# A helical minibinder against a metal-sulfur cluster assembly factor

The target was a metal-sulfur cluster assembly factor from the Bacteroidota/Chlorobiota group: MAKHFPDFKVRVDIEGQSAGGEGKENKKEEAASPEEIRKVEDDIYELLKQVIDPEIGIDIINLGLIYNIVYDGKKHVYIEMTLSTPACPLSDALVSSVKNIIKTKYPDFDVDVELTFDPPWDTSMISEEGKRRLGMI

The starting binder was a three-helix, 71-residue design: QPYDPDFLYNLYRILRFFYRRARRRRAGPVDEEELVEYFYEWVRRNYGPAAASEELERWIRRAIRRLERRR

Computed backbone of the complex, before any changes:
């Protein structure tokens, strides 16, 4: 067994039985387990449903504006998000709302939000529920 | 010491975040050495010196090159 680092394809498996409880010596007591990380990320995902896009009037999760949520297992949260229009004049307010809703439940977290337009957002990214709320289906 | 695959997966996700930020903020390719140094030091600060090894540095460099190839 090589002592080298695993390949990058480790990153992708969807249904891992991550609860394999061997290896009790999680030397980094400061960091959450993979299961705890997933739980916090899911919780953040649900919290973000409370953030409304002021231009479209539905939440940013159903609009598909959140591209990624990463919790490091300690205090850092990294969010990649986009805007429904690239020149949105309310982008700073929207980013602040994302940070604020997370810090309402996790006040000690450092939330770092990156706006990105790659890939460009379009209406195909809207969830079925979002499309229903907008009368598109 | 060998790194736990789940730990490395999480590091990769964070590195990808920093990589994408670096790409967005530069006109042109990401400076590989600058990002390697930045992320290596970030790991050292957040997880301590034992987590930041020469093997981690090589892993970071490979990860960045993989991210570049997807472009």
């Amino acid at each position: 067994m090589a002592k080298h680092f695993p390949d990058f394809k480790v990153r992708v498996d969807i249904e891992g039985q991550s609860a394999g409880g061997e290896g009790k010596e999680n030397k980094k007591e400061e960091a959450a387990s993979p299961e705890e990380i997933r739980k916090v990320e899911d919780d953040i995902y649900e919290l973000l449903k409370q953030v409304i896009d002021p231009e479209i009037g539905i939440d940013i999760i159903n609009l598909g504006l959140i591209y990624n949520i990463v919790y490091d297992g300690k205090k850092h949260v990294y969010i990649e998000m986009t805007l429904s229009t690239p020149a949105c004049p309310l982008s700073d307010a929207l980013v602040s709302s994302v940070k604020n809703i997370i810090k309402t439940k996790y006040p000690d977290f450092d939330v770092d939000v990156e706006l990105t337009f790659d890939p460009p957002w379009d209406t195909s990214m809207i969830s079925e529920e979002g499309k229903r709320r907008l009368g598109m289906i | 010491q060998p790194y736990d695959p789940d730990f490395l997966y999480n590091l990769y996700r964070i590195l990808r975040f920093f990589y994408r930020r670096a790409r967005r903020r530069r006109a042109g390719p990401v400076d590989e050495e600058e990002l390697v140094e930045y992320f290596y030091e970030w790991v050292r600060r957040n997880y301590g010196p034992a987590a930041a090894s020469e093997e981690l540095e090589r892993w970071i460099r490979r990860a960045i090159r993989r991210l570049e190839r997807r472009r």

The site centred on the target's strands carrying Val70, Tyr78, Glu80, Asp112 and Glu114, flanked by the Asp72–Lys74 loop and a helix bearing Pro34, Ile37 and Glu41. The binder's helix 1 lay across this surface, with helix 2 beside the loop. All structures and binding effects described here were computed, not measured. Each trial made substitutions in the parent sequence, the best binder up to that point, and was compared with it.

## Around the target's Asp72 loop

Trial 1 was Tyr47Phe, in helix 2, where the tyrosine hydrogen-bonded to the target's Asp72 backbone and rested against its Lys74. The substitution was predicted to enhance affinity, and it was carried forward. Phe47 kept the Lys74 contact and reached the target's Ala31, while the binder's Trp59 moved from target Phe8 to target Ile14. Losing the hydroxyl may have freed the ring to settle against nonpolar atoms.

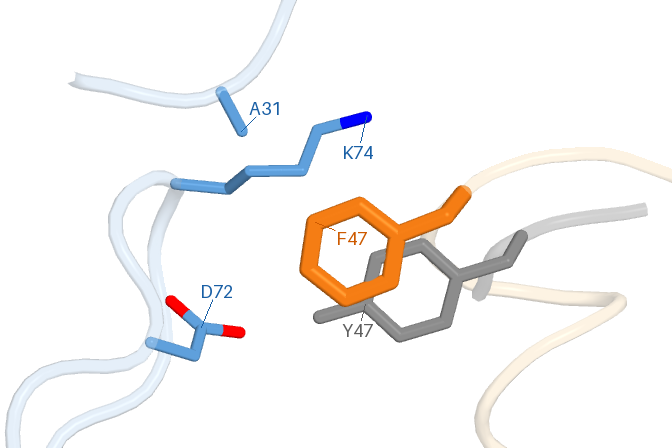
Tyr47Phe beside target Ala31, Asp72 and Lys74, with the old side chain gray, the new one orange and target residues blue. In every panel, a dashed line is a polar contact in that particular model; the text follows the consensus of the predictions, so the two can differ.

Trial 2 was Ile14Val, at a helix 1 residue lying against the target's Asp72 and Tyr78. Predicted affinity turned out higher, and valine joined the parent sequence. Val14 kept both partners, and the binder's Asn10 gained contact with target Ile37 and a hydrogen bond to the Asp72 backbone, although Phe47 left Ala31. The shorter side chain probably let the helix seat more snugly.

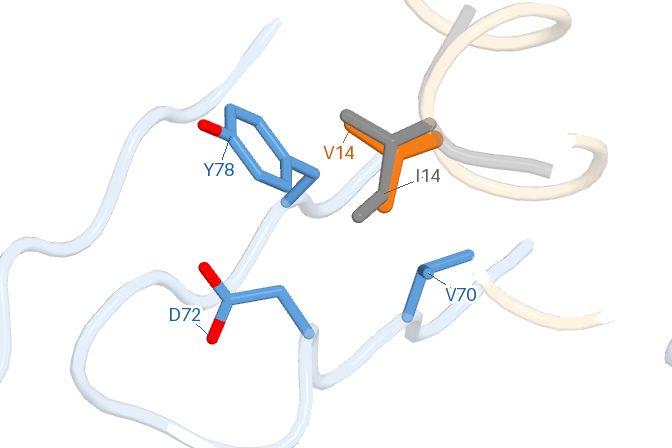
Ile14Val with target Val70, Asp72 and Tyr78.

## The binder's N-terminal end

Trial 3 was Tyr3Asn + Asp6Asn + Tyr9Phe. On the target, Tyr3 grazed Lys28, Asp6 formed a salt bridge with Arg11 and touched Pro34, and Tyr9 lay against Phe8. In silico, the variant's affinity declined sharply relative to the parent. Asn3 had no lasting partner, Asn6 kept only Pro34, Phe9 moved to target Gly16, and the binder's Tyr12 left Phe8. The lost salt bridge was a plausible cause, but was not isolated.

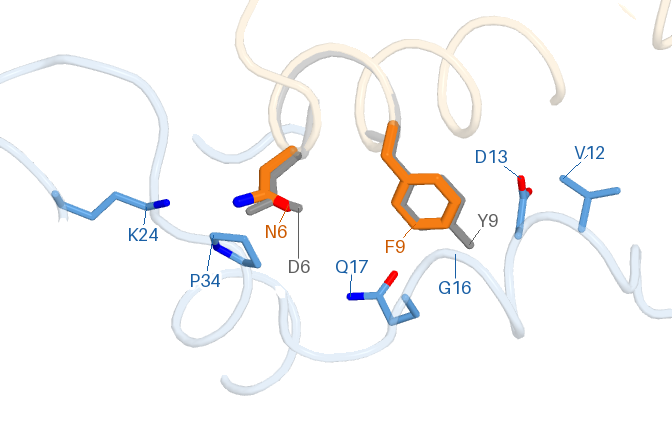
Asp6Asn and Tyr9Phe, with the old binder laid onto the new pose, near target Val12, Asp13, Gly16, Gln17, Lys24 and Pro34.

Trial 4 was Gln1Glu, at a residue that only brushed the target's Lys27. The substitution was roughly neutral for predicted affinity and was not kept. Glu1 found no regular partner, as might be expected of a mobile chain end.

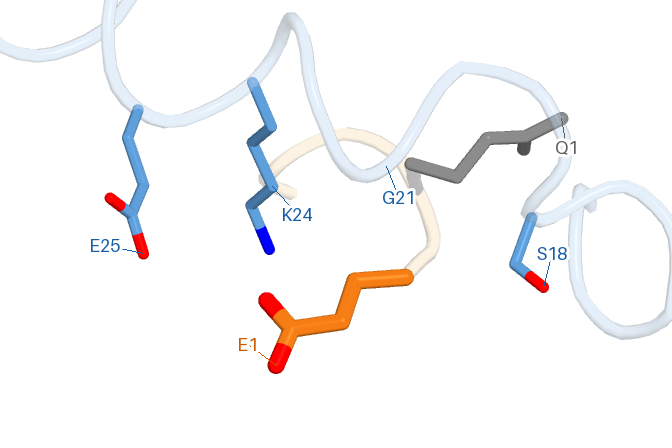
Gln1Glu near target Ser18, Gly21, Lys24 and Glu25.

Trial 5 was Tyr3Phe + Pro5Gly + Leu8Phe. Tyr3 skimmed target Lys28, Pro5 skimmed target Arg11 and Ala19, and Leu8 made no sustained contact. Predicted affinity came out much lower. None of the new residues engaged the target, and the binder lost its Asn10–Asp72 and Tyr12–Phe8 contacts. Glycine may have loosened the start of helix 1, though any of the three could have contributed.

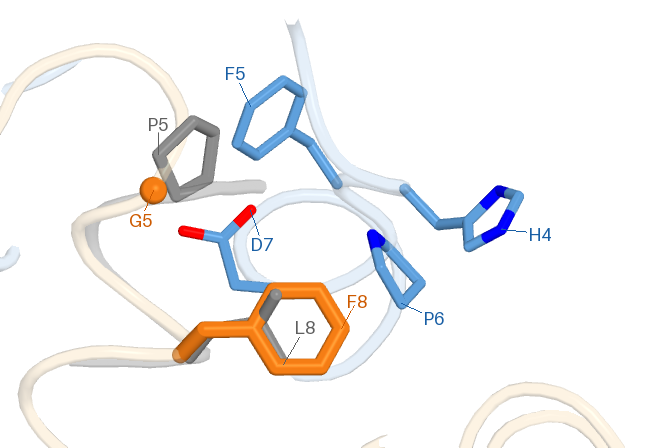
Leu8Phe and Pro5Gly, with the old binder laid onto the new pose, near target His4, Phe5, Pro6 and Asp7.

## Over the target's Tyr78

Trial 6 was Phe18Trp, replacing a ring that sat on the target's Tyr78. The variant's computed affinity fell far below the parent's. Trp18 still touched Tyr78, but the binder's Trp42 lost both its hydrogen bond and its packing there. The larger indole apparently crowded out its neighbour.

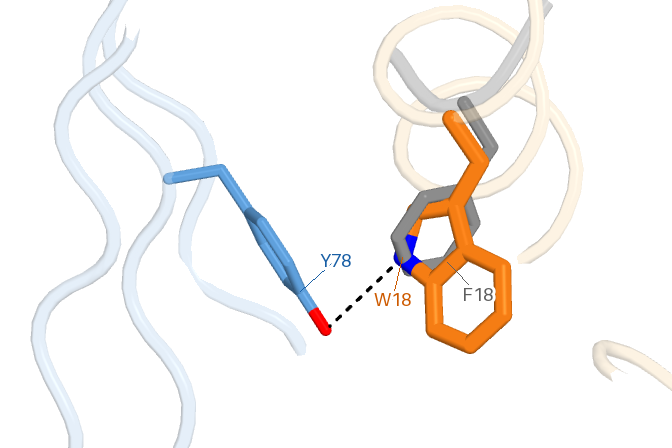
Phe18Trp against target Tyr78.

Trial 7 was Tyr3His + Phe17Leu + Leu56Met. Tyr3 grazed target Lys28, Phe17 spanned target Tyr78, Glu80, Asp112 and Glu114, and Leu56 had no regular partner. The substitutions were predicted to reduce affinity greatly, and no reliable complex emerged. Losing Phe17's broad, flat face was the likeliest explanation, although it was never tested alone.

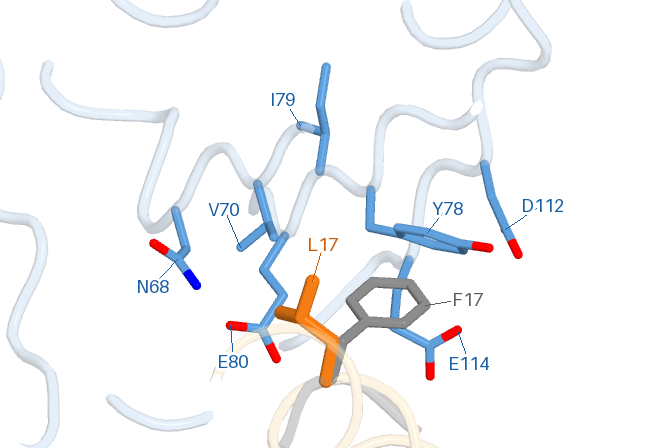
Phe17Leu, laid onto the parent's pose, with target Asn68, Val70, Tyr78, Ile79, Glu80, Asp112 and Glu114.

## The flanks of helices 1 and 3

Trial 8 was Leu8Ile, at a position without a lasting target contact. Predicted affinity turned out lower. Ile8 also stayed clear, while the pose shifted and the binder's Tyr12 left target Phe8. Leucine may support the helix better than a β-branched residue does.

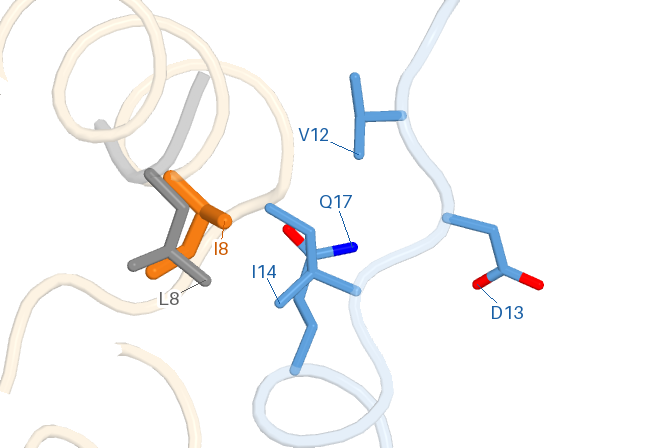
Leu8Ile near target Val12, Asp13, Ile14 and Gln17.

Trial 9 was Leu11Met, at another helix 1 residue with no consistent target partner. In silico, affinity declined relative to the parent. Met11 just reached target Asp72, and the Tyr12–Phe8 contact again disappeared. Flexible methionine perhaps braced the binder's helices less well.

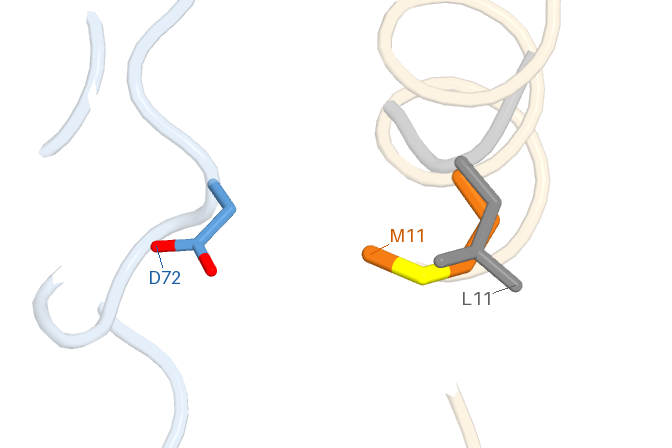
Leu11Met beside target Asp72.

Trial 10 was Arg58Ile, in helix 3, where the arginine did not steadily engage the target. The substitution reduced predicted affinity. The pose moved, but Ile58 gained no partner, and the contacts did not explain the loss.

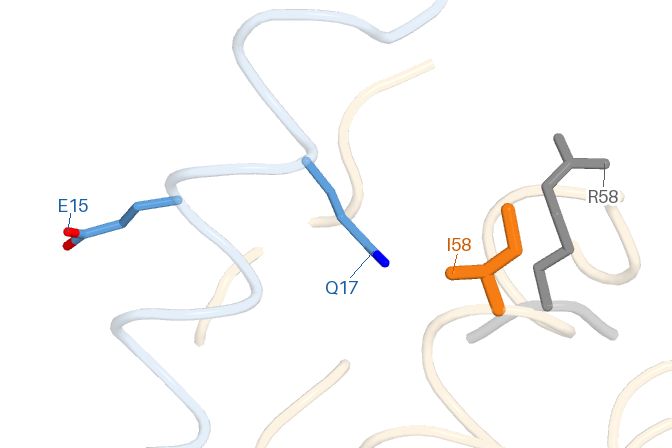
Arg58Ile near target Glu15 and Gln17.

## Along the binding face of helix 1

Trial 11 was Tyr9Trp + Val14Thr + Arg70Lys. Tyr9 touched target Phe8, Val14 sat on target Asp72 and Tyr78, and Arg70 had no stable contact. Predicted affinity was far lower, with no dependable pose. Threonine matches valine in shape, so burying its hydroxyl may have been costly, but the other substitutions could not be excluded.

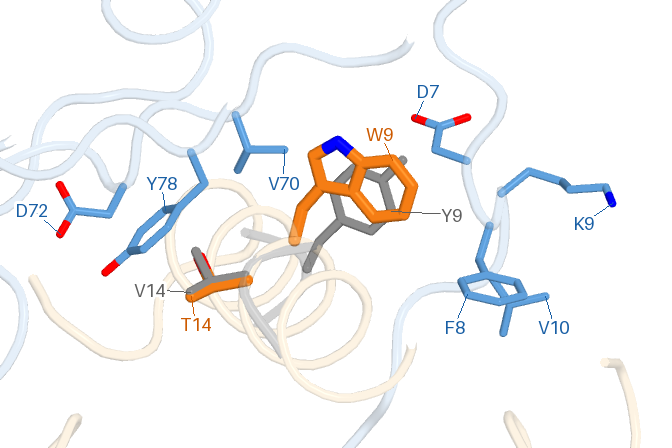
Tyr9Trp and Val14Thr, laid onto the parent's pose, with target Asp7, Phe8, Lys9, Val10, Val70, Asp72 and Tyr78.

Trial 12 was Asp6Ile + Val14Ser + Arg58Ala. Asp6 met target Arg11 and Pro34, Val14 met target Asp72 and Tyr78, and Arg58 had no fixed partner. The variant's modelled affinity dropped steeply, and it could not be placed with confidence. Removing a salt bridge and nonpolar packing together could account for this.

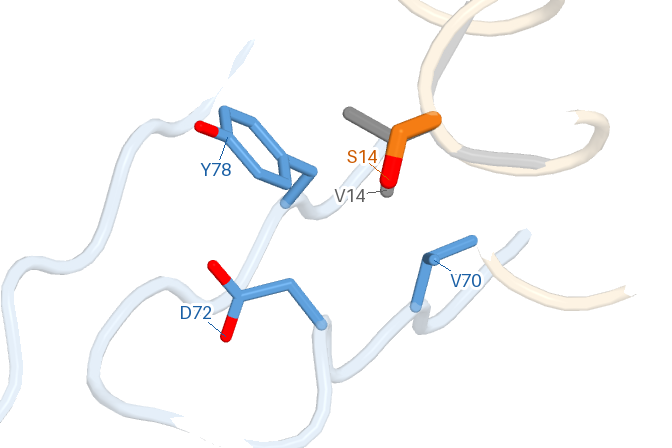
Val14Ser, laid onto the parent's pose, with target Val70, Asp72 and Tyr78.

Trial 13 was Asp6Glu, lengthening the acid that paired with target Arg11 and touched Pro34. The substitution was predicted to reduce affinity. Glu6 kept Pro34 but lost the salt bridge, the binder's Asn10 left target Ile37, and its Tyr12 traded target Phe8 for Val12. Side-chain length seemed to matter here, since preserving the charge was not enough.

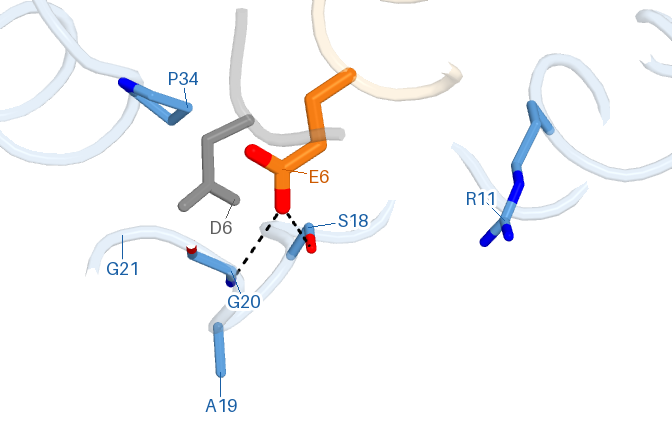
Asp6Glu with target Arg11, Ser18, Ala19, Gly20, Gly21 and Pro34.

Trial 14 was Arg13Leu + Val14Phe + Arg16Ile. Arg13 formed a salt bridge with target Glu41, hydrogen-bonded to the Ile69 backbone and lay on Val70. Val14 touched target Asp72 and Tyr78, and Arg16 had no steady partner. Predicted affinity proved much lower, and no credible pose was found. Leucine could not replace arginine's polar bonds, and phenylalanine probably overfilled valine's space, though their effects were inseparable.

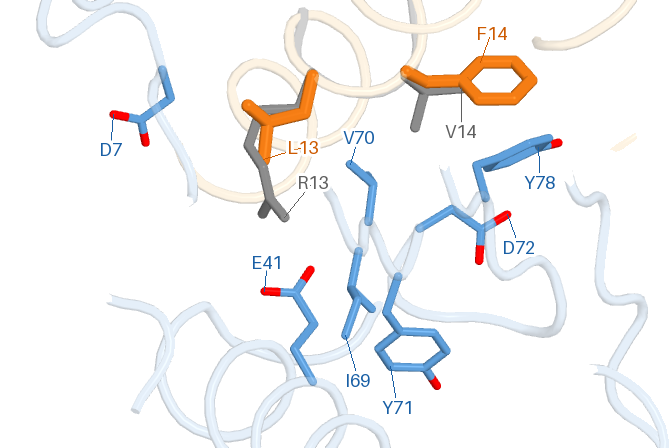
Arg13Leu and Val14Phe, laid onto the parent's pose, with target Asp7, Glu41, Ile69, Val70, Tyr71, Asp72 and Tyr78.

Trial 15 was Phe7Asp, at a ring resting on the target's Ala31. In silico, affinity declined markedly. Asp7 made no lasting contact. The binder's Leu8 displaced Tyr12 as the partner of target Phe8, Asn10 lost the target's Tyr71 backbone, and Val14 left Asp72. A charge in place of nonpolar packing seemed to unseat this stretch of helix.

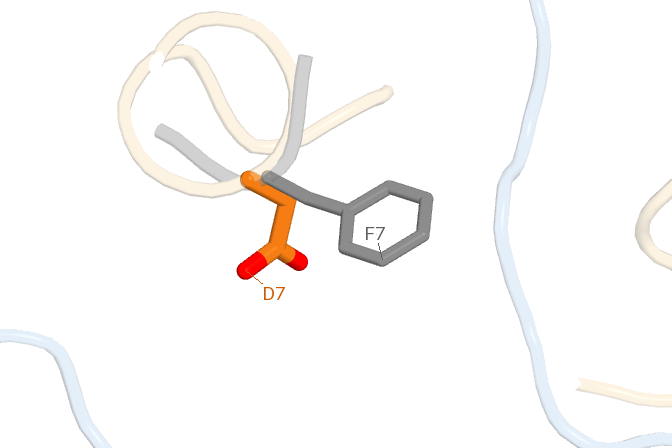
Phe7Asp, with the old binder laid onto the new pose and no target residue near enough to draw.

## Helix 2 and the length of helix 1

Trial 16 was Pro2Ser + Tyr9Glu + Trp42Tyr. Pro2 had no regular partner, Tyr9 touched target Phe8, and Trp42 lay against target Asp72 and Tyr78, hydrogen-bonding to the latter. The substitutions enhanced predicted affinity, and all three entered the parent sequence.

Ser2 met target Gly21, and Glu9 had no steady contact. Tyr42 hydrogen-bonded to both Asp72 and Tyr78 and packed against them and target His76, while the binder's Phe47 gained Ala31 and Asp72. The smaller, hydroxyl-bearing ring may have suited this polar corner, but could not be given sole credit. The Asn10–Asp72 bond and Tyr12–Phe8 contact were lost, so those losses alone were unlikely to explain the earlier declines.

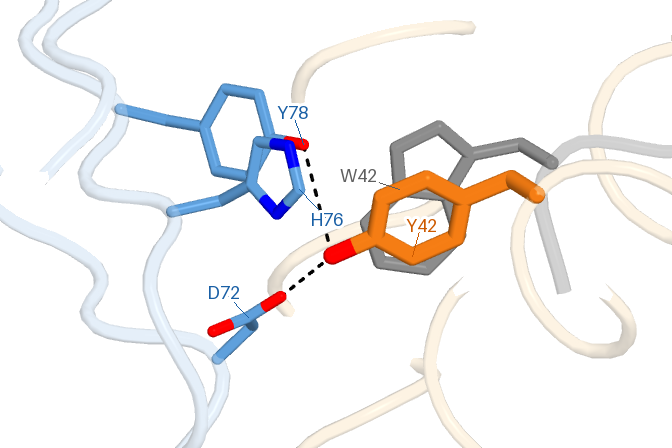
Trp42Tyr with target Asp72, His76 and Tyr78.

Trial 17 was Leu8Asn, where leucine still lacked a consistent target contact. Predicted affinity turned out lower. Asn8 had no partner either, and the pose shifted. Asparagine, like isoleucine and phenylalanine, favors helices less than leucine does, which suggested a structural role.

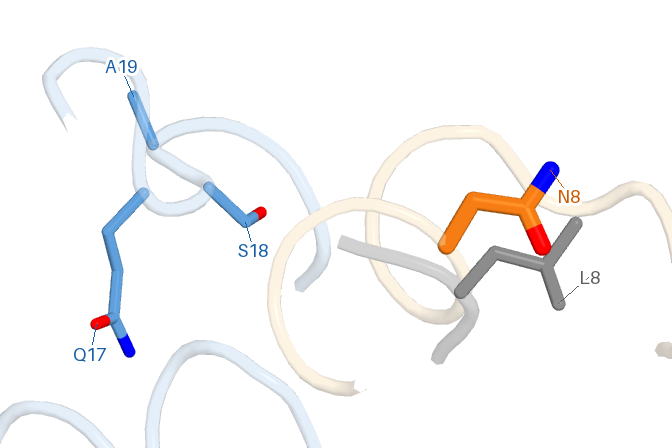
Leu8Asn near target Gln17, Ser18 and Ala19.

Trial 18 was Arg16Ser, at an arginine that now grazed target Asn68 and Glu80. Computed affinity was on par with the parent, which was retained. Ser16 lost those light contacts, and the binder's Tyr42 stopped packing on Asp72. This arginine appeared to be peripheral.

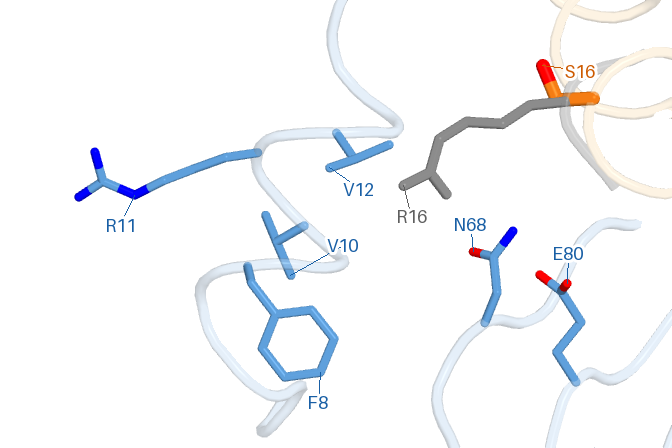
Arg16Ser near target Phe8, Val10, Arg11, Val12, Asn68 and Glu80.

Trial 19 was Pro5Arg + Asn10Arg + Arg21Ala. Pro5 had no lasting contact, Asn10 touched target Ile37 and hydrogen-bonded to the Tyr71 backbone, and Arg21 formed salt bridges with target Asp112 and Glu114. The substitutions were predicted to reduce affinity severely, leaving no trustworthy pose. Crowding at position 10 and lost charge pairing at 21 were both plausible causes.

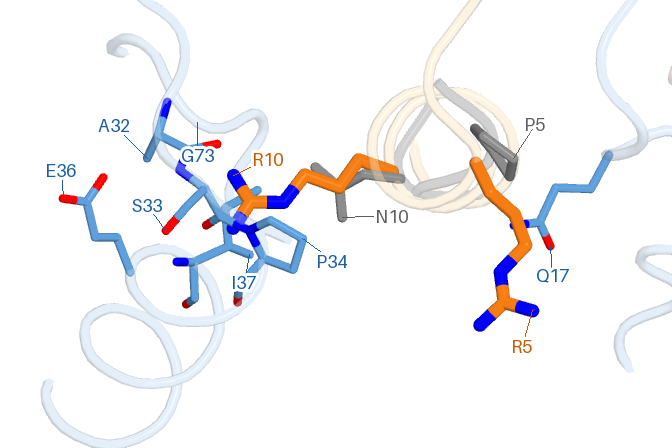
Asn10Arg and Pro5Arg, laid onto the parent's pose, near target Gln17, Ala32, Ser33, Pro34, Glu36, Ile37 and Gly73.

## What the target wants from a binder

The best design came from trial 16 and carried Pro2Ser + Tyr9Glu + Ile14Val + Trp42Tyr + Tyr47Phe. It was predicted to bind far better than the start, with a confidently modelled interface.

Its sequence was: QSYDPDFLENLYRVLRFFYRRARRRRAGPVDEEELVEYFYEYVRRNFGPAAASEELERWIRRAIRRLERRR

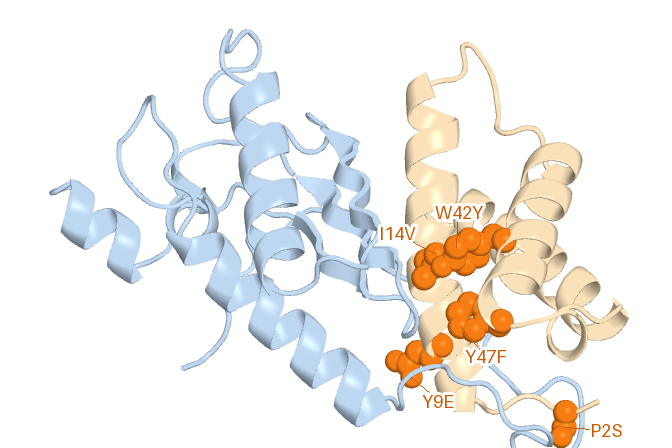
The final complex, with the target pale blue, the binder pale orange and side chains that differ from the start as orange spheres.

The predictions favored a closely fitted cluster around the target's Tyr78 and Asp72 loop: a small nonpolar valine at binder position 14, phenylalanines at 17, 18 and 47, and tyrosine at 42. The choices at 17 and 42 rested only on combined substitutions.

Polar contacts surrounded this cluster in the favored model. The binder's Arg13 paired with target Glu41, and its Arg20, Arg21 and Arg24 met the acidic patch of Glu80, Asp112 and Glu114. Its Asn10 and Asn46 hydrogen-bonded to the target at Tyr71, Lys74 and His76. None of these was changed alone.

The predictions also favored keeping the binder's Asp6, Phe7, Leu8, Leu11 and Arg58, even though the last three had little direct contact, while positions 1 and 16 tolerated the changes tried. They argued against extra bulk at 18, a charge at 7 and, more tentatively, a polar or large residue at 14.